The target is a flavodoxin-like domain-containing protein from Pseudomonadota, and the sequence used here may be a single domain of it. Its binding site is a cluster of loops and short stretches of strand, flanked by acidic helices.

Target sequence: MHFQFEANYQRRASWRWAIRDTRDMASDIRILVGTMTGTAELCAEEMCDSLEAAGHTAEVILMDDLEADVFDPEAAFIICVSTYGHGDVPDNAKKLYESLQSQKPALSGLQYGVFALGDITHGETFCWGGITFDKVLTELQATRVGEIVKNDATSGELPEDQAGEWAAKWVKLLDG

Starting design, a 65-residue minibinder: MNEYYIEDPEEFEKLKKYWERAKKLVEGGKGDPKEFKEIERAYKRNKAFQEYLRLSKSDPDFQRQ

Computed backbone of the complex, before any changes:
Amino acid sequence: MHFQFEANYQRRASWRWAIRDTRDMASDIRILVGTMTGTAELCAEEMCDSLEAAGHTAEVILMDDLEADVFDPEAAFIICVSTYGHGDVPDNAKKLYESLQSQKPALSGLQYGVFALGDITHGETFCWGGITFDKVLTELQATRVGEIVKNDATSGELPEDQAGEWAAKWVKLLDG
Amino acid sequence: MNEYYIEDPEEFEKLKKYWERAKKLVEGGKGDPKEFKEIERAYKRNKAFQEYLRLSKSDPDFQRQ
């Protein structure tokens, strides 16, 4: 009869629902991607997979058309961004960066992490794409959780592997 | 270069075609999703590497893909 079938389904659904309840604000992660070649996007996809495997909700969002109002205080954010030229943010990240500088939203209470990509052979400008975003977010009173990750193209490690491993550890640092 | 990166555009085209075939199989419910994930990672990694090679030829100061 329908009652007995529904009771069995509700027990399984109840287990998943209970797990969701124990993972309040830290369980909604939005990964904002700035990239020239697509490497940062691949990293973000791996982060998303790792976070979902750990029971969190995660979403990859390209920066292409974003403005400062993307920052929702109900979520935690990962800035996953490459460095271009002489330390510039990628082309698709420029609109968001300029919006943050002009609108100057109050970001108190926002939690974010930074996964920066760069090439150590550029010395002084190494990972400036990610450092640039960290600086503006901190100036707007957001809270950086953990240290900036600086992925080095010359290190020999696959950046997407580092990204996935890092995200699974980083999420545990969130207040939540 | 190491075994995860393909410099030769002809070899990259073979990987791209392999990925296209694997994607169609999974969309039709016939492929192994875990195997497809690894094929797709390899494809996306090498697509980005090919773009890096293209940009680095036209801009030797290009930093990080």

The binder's second helix lies against target Thr37 to Thr39 and pairs basic side chains with Glu45, Glu46, Asp49, Glu160 and Asp161. Its N-terminal loop rests on target Leu158, and its C-terminal tail reaches Thr83, Tyr84, Asp119, His122 and Ala153. Every structure and binding outcome below is computed, and none is measured. Each mutant is made from, and compared with, the best design so far, called the working design.

## Mutant 1: K37P and E51L

Both swaps fall in the binder's second helix, where Lys37 forms salt bridges with target Glu46 and Asp49, and Glu51 leans on Thr37. The pair is strongly disfavored by the calculation, and no reliable pose emerges. Proline removes a complementary charge and may distort the helix, although its effect cannot be separated from the leucine's.

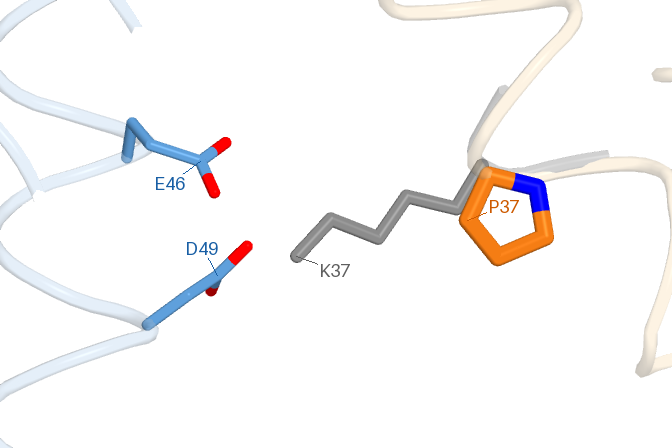
K37P is overlaid on the earlier pose beside Glu46 and Asp49, with the old side chain gray, the new one orange and target residues blue. The close-ups each come from a single predicted structure, whose polar contacts are dashed; a bond that most other predictions lack is treated as absent in the text.

## Mutant 2: L55D and R64T

Binder Leu55, in the second helix, only grazes target Thr37, while Arg64 in the tail rests on Ala153. Together the swaps are predicted to be highly deleterious. The mutant has no dependable placement. Adding a negative charge while removing a positive one probably suits this acidic site poorly.

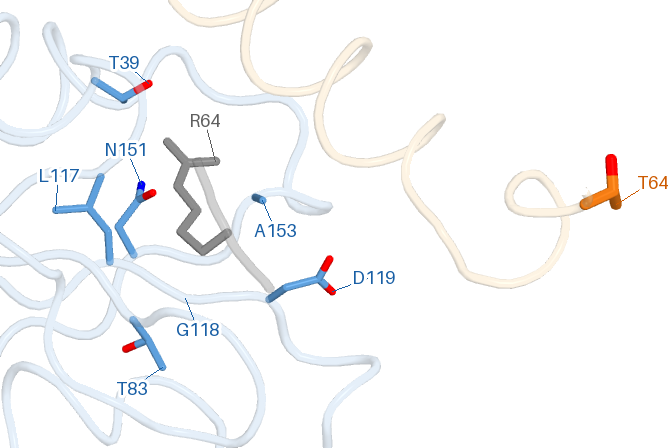
R64T is overlaid on the earlier pose near target Thr83, Asp119 and Ala153.

## Mutant 3: Y5F

This swap removes the hydroxyl from Tyr5, which lies against target Leu158 in the binder's N-terminal loop. The predicted effect is negative. Phe5 keeps that contact, and binder Arg41 and Arg64 gain packing on target Glu46 and Asp119, respectively, so the contacts do not explain the decline.

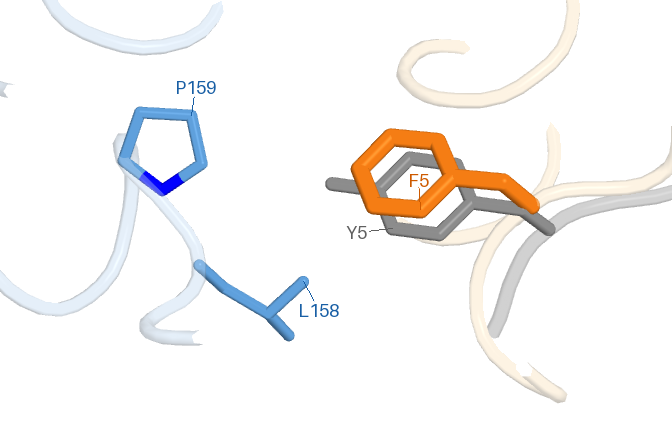
Y5F is shown with target Leu158 and Pro159.

## Mutant 4: Y52H and D59E

Binder Tyr52, in the second helix, brushes target Thr37, and Asp59, in the tail, makes similarly faint contact with Tyr84. The swaps are predicted to weaken binding greatly, leaving the pose uncertain. Such marginal contacts hardly account for this, and one of the residues may instead help to position the tail.

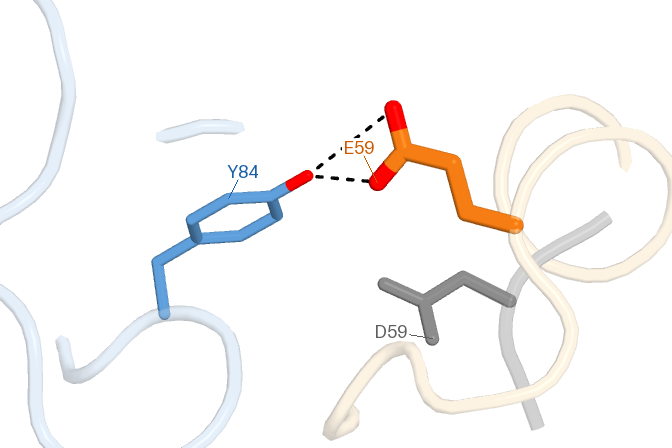
D59E is shown beside target Tyr84.

## Mutant 5: R45H and R64N

Arg45, in the binder's second helix, lies across target Leu158 and forms a salt bridge with Glu160, while Arg64 touches Ala153. The calculation strongly disfavors this mutant and cannot place it with confidence. Losing positive charge against an acidic surface is a plausible cause, but this pair alone cannot show which swap matters.

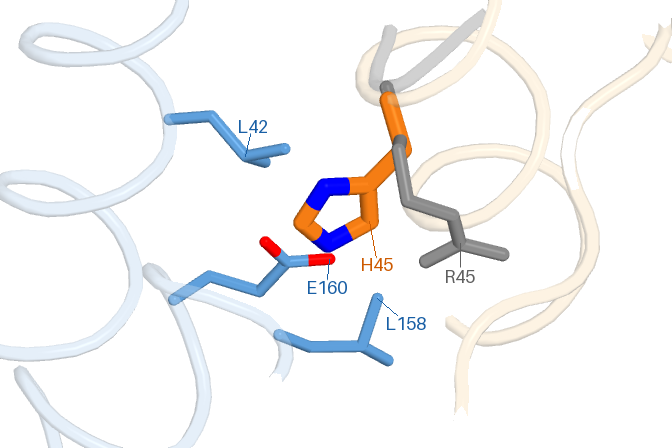
R45H is overlaid on the earlier pose with target Leu42, Leu158 and Glu160.

## Mutant 6: Q65W

The binder's C-terminal residue, Gln65, sits against target Thr37. Tryptophan here is predicted to strengthen binding, and Q65W enters the working design. The indole packs on target Thr39 and Ala153. Nearby, binder Asp61 gains a hydrogen bond from its backbone to His122 and Gln63 reaches Gly118, while Arg41 adds packing on Glu46. The large ring probably anchors the tail by covering more surface than glutamine can.

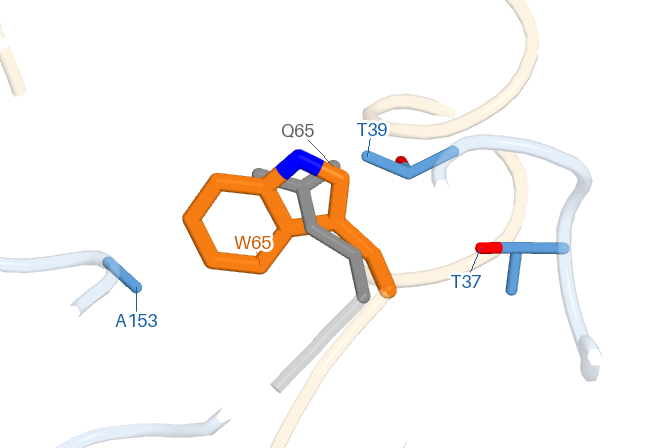
Q65W is shown with target Thr37, Thr39 and Ala153.

## Mutant 7: A48E and Q63Y

Binder Ala48 brings the second helix close to target Thr37, Gly38 and Thr39. In the tail, Gln63 packs among Thr83, Gly118, Asp119 and His122, and hydrogen-bonds to Thr125 and to the backbones of Asp119, Thr125 and Cys127. The predicted effect is sharply negative, with no credible pose. Glutamate may be too large for the alanine's space, tyrosine may disrupt the glutamine's hydrogen bonds, or both.

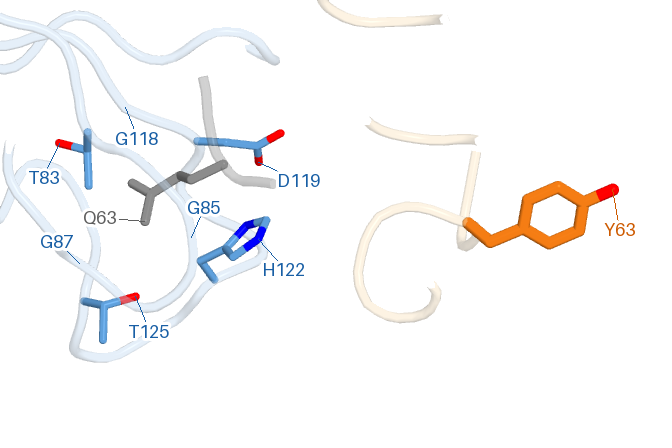
Q63Y is overlaid on the earlier pose among target Thr83, Asp119, His122 and Thr125.

## Mutant 8: R41E

This swap reverses the charge of Arg41, which projects from the binder's second helix to form salt bridges with target Glu46, Glu160 and Asp161. It is predicted to be severely deleterious. No settled complex is found, most likely because attraction to these carboxylates turns into repulsion.

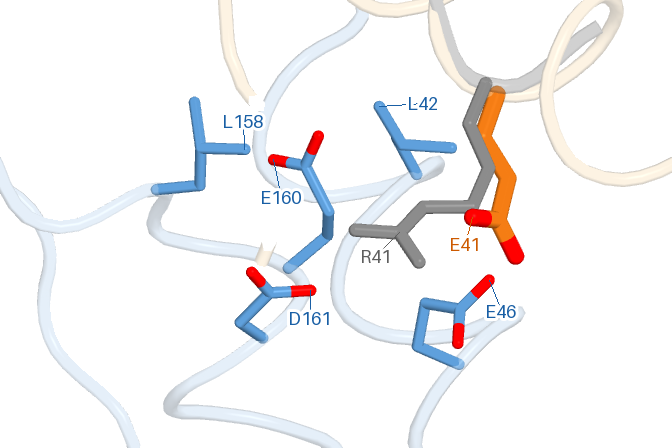
R41E is overlaid on the earlier pose facing target Glu46, Glu160 and Asp161.

## Mutant 9: D61Q and W65Y

In the binder's tail, Asp61 touches target His86 and bonds through its backbone to His122, while Trp65 covers Thr39 and Ala153. The pair is disfavored by the calculation. Yet Gln61 adds a hydrogen bond to His86, and Tyr65 adds packing on Leu117 and Pro159 and a backbone hydrogen bond with Thr83. The smaller ring may fill the space less well, but the contacts themselves offer no explanation.

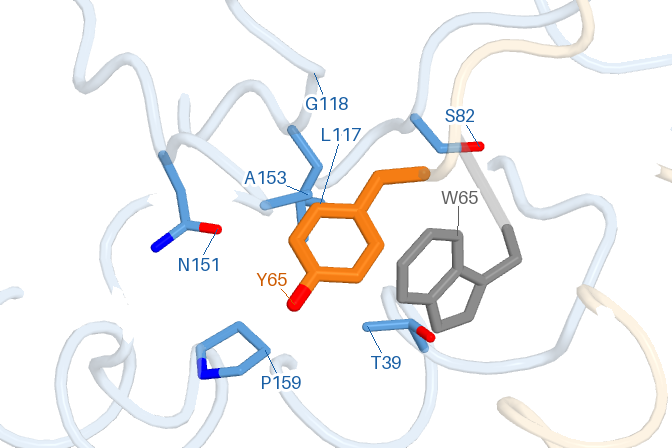
W65Y is shown with target Thr39, Leu117, Ala153 and Pro159.

## Mutant 10: L55F

An aromatic ring replaces binder Leu55, which scarcely meets target Thr37. The swap is predicted to weaken binding. Phe55 packs on Met36 and Thr37, and binder Arg64 reaches Asp119, but Gln63 loses its hydrogen bonds to the backbones of Thr125 and Cys127. The added bulk may shift the tail, costing more than the new packing returns.

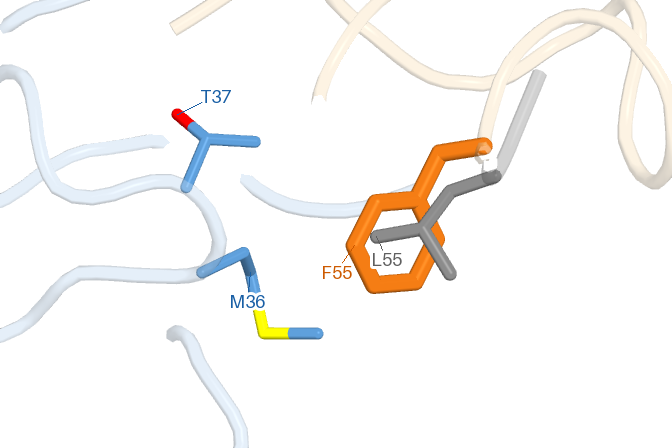
L55F is shown with target Met36 and Thr37.

## Mutant 11: R45H

Here histidine replaces binder Arg45, the partner of target Leu158 and Glu160, with no accompanying swap. The predicted effect is strongly negative, and the pose is again unresolved. This swap alone could therefore account for mutant 5. Histidine, shorter and mostly uncharged, probably cannot both cover the leucine and pair with the glutamate.

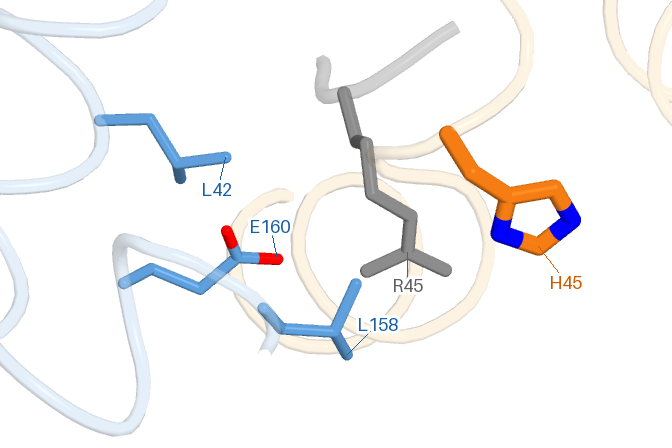
R45H alone is overlaid on the earlier pose near target Leu42, Leu158 and Glu160.

## Mutant 12: Y4F

Tyr4, in the binder's N-terminal loop, rests on target Leu158. Removing its hydroxyl is predicted to be roughly neutral, and the working design keeps tyrosine. Phe4 makes the same contact, suggesting that the hydroxyl matters less here than at position 5.

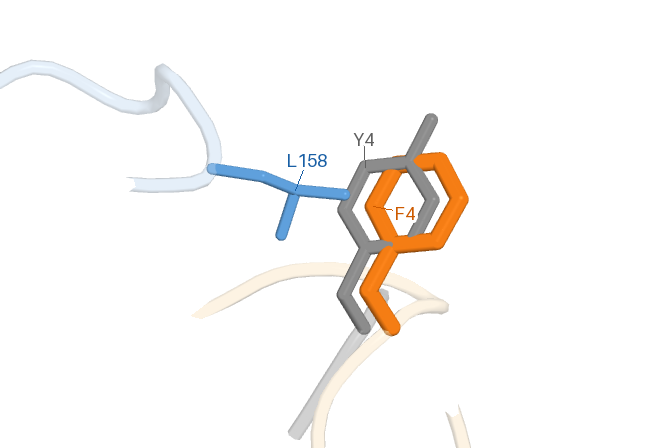
Y4F is shown against target Leu158.

## Mutant 13: K44V and R64F

Lys44, in the binder's second helix, packs against target Leu42 and pairs with Glu45, while Arg64 contacts Ala153. This mutant is heavily disfavored by the calculation, which yields no trustworthy pose. Valine cannot form the salt bridge and is a poorer helix former, though the phenylalanine may also contribute.

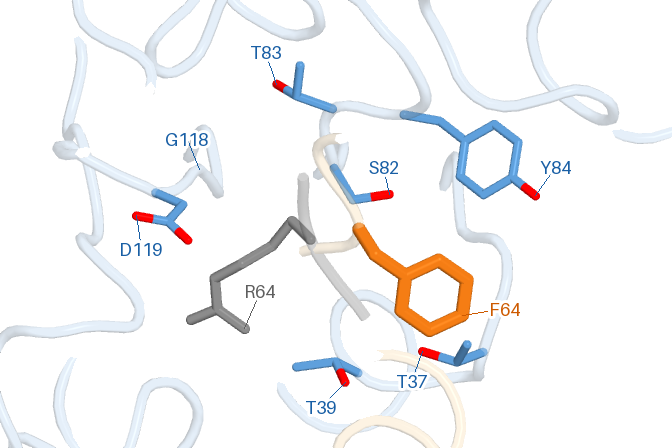
R64F is shown near target Thr37, Thr83, Tyr84 and Asp119.

## Mutant 14: Q63P and R64Y

These adjacent tail swaps replace binder Gln63, hydrogen-bonded around target Asp119 and Thr125, and Arg64, which touches Ala153. The predicted effect is about neutral, so neither is carried forward. Pro63 packs on Tyr84, Gly85 and His122, while Tyr64 takes over the glutamine's packing on Thr83, Gly118, Asp119 and His122. Binder Asp61 loses its backbone bond to His122. The tail appears to rearrange, with new packing offsetting lost hydrogen bonds.

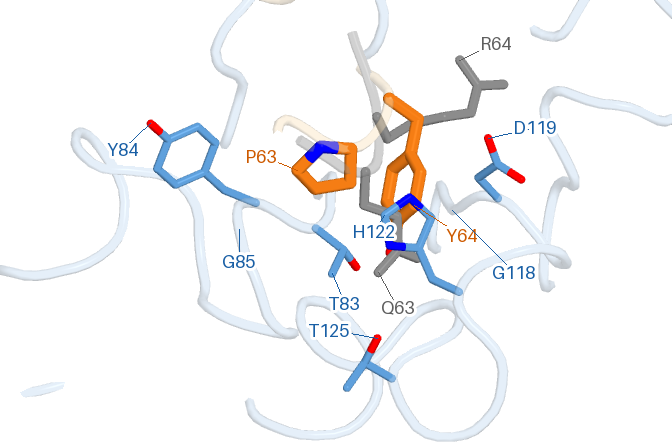
Q63P and R64Y are shown among target Thr83, Tyr84, Gly85, Asp119 and His122.

## Mutant 15: Y4K and R64Y

The swaps lie at opposite ends of the binder, where Tyr4 contacts target Leu158 and Arg64 contacts Ala153. The pair is predicted to be beneficial, and both join Q65W in the working design.

Lys4 still packs on Leu158, and Tyr64 now lies on Met36 and Tyr84. Binder Asn2 gains contact with Leu158 and a hydrogen bond to the Gly156 backbone, and Phe62 reaches Gly85. Binder Lys37 loses its salt bridge with Glu46, while Asp61 and Gln63 stop packing on His86 and Gly118, respectively. Lysine may suit the acidic surroundings and tyrosine the nonpolar side chains it meets, but neither swap is tested alone.

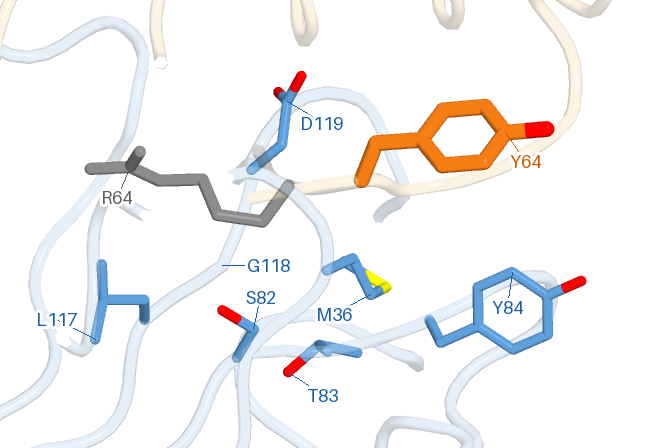
R64Y is shown with target Met36, Thr83 and Tyr84.

## Mutant 16: Q63D and Y64K

Binder Gln63 now packs on target Thr83, Asp119 and His122 and hydrogen-bonds with Gly85, Asp119 and Thr125, while Tyr64 covers Met36 and Tyr84. The swaps are predicted to weaken binding substantially. Asp63 keeps Thr83, His122 and the backbone bond with Gly85 but loses Asp119 and Thr125. Lys64 only skims the surface, and binder Trp65 loses a backbone hydrogen bond with Thr83. Aspartate is probably too short and repelled by Asp119, and lysine seems a poor substitute for the ring.

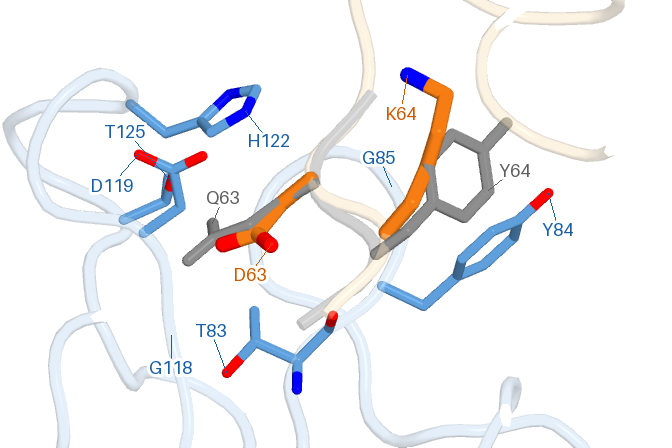
Q63D and Y64K are shown with target Thr83, Tyr84, Asp119, His122 and Thr125.

## Mutant 17: N2E

Asn2, near the binder's N-terminus, hydrogen-bonds to the backbone of target Gly156 and touches Leu158. The calculation disfavors glutamate here. Glu2 makes no persistent contact, probably because it lacks the amide's hydrogen-bond donor and brings negative charge toward an acidic surface.

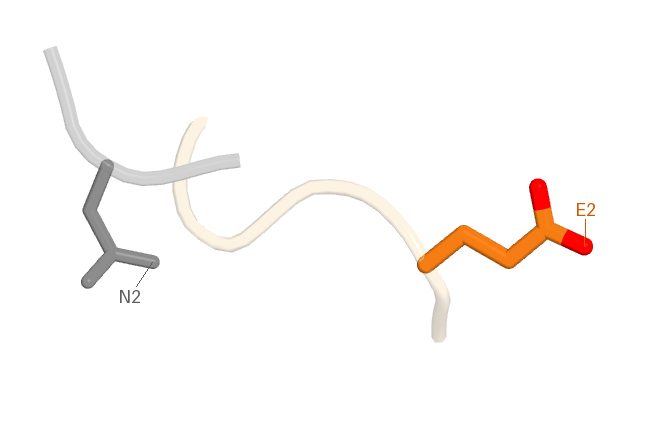
N2E is shown with the old binder overlaid on the new pose and no target residue near enough to be drawn.

## What the target asks of a binder

The best design overall is mutant 15, which carries Y4K, R64Y and Q65W. The calculation favors it greatly over the start and places its interface with confidence.

Final sequence: MNEKYIEDPEEFEKLKKYWERAKKLVEGGKGDPKEFKEIERAYKRNKAFQEYLRLSKSDPDFQYW

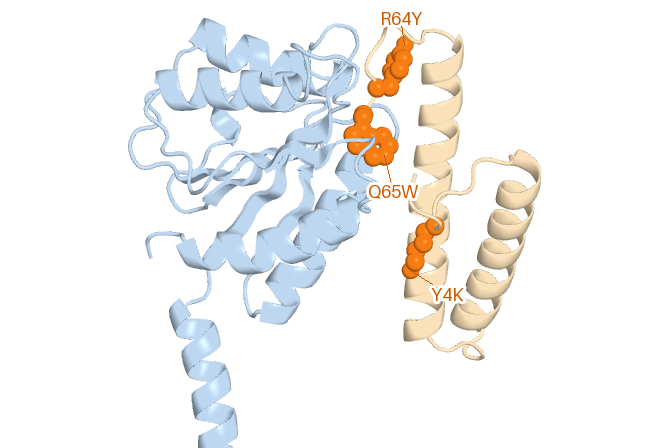
The final complex shows the target in pale blue and the binder in pale orange, with side chains that differ from the start as orange spheres.

The predictions favor long, basic side chains along the second helix. Binder Lys37, Arg41, Lys44 and Arg45 pair with target Asp49, Glu46, Glu45 and Glu160, respectively, and single swaps support both arginines. Small Ala48 fits against target Gly38, Glu51 touches Thr37, and Tyr52 hydrogen-bonds to Asp119 in the final model.

In the tail, the predictions favor aromatic rings around a polar residue. Binder Trp65 packs among target Thr39, Leu117, Gly118, Ala153 and Pro159 and hydrogen-bonds with Thr83 and Asn151. Tyr64 covers Met36 and Tyr84, Phe62 rests on Gly85 and His86, and Gln63 hydrogen-bonds with Gly85, Asp119 and Thr125. At the other end, binder Asn2, Lys4 and Tyr5 gather around target Leu158, with an amide preferred at position 2 and tyrosine at position 5.

The calculations argue against glutamate at binder positions 2 and 41, histidine at 45, and phenylalanine at 5 and 55. Less certainly, since the evidence comes from paired swaps, they discourage proline or valine in place of the helical lysines and new acidic residues at 48, 55 and 63.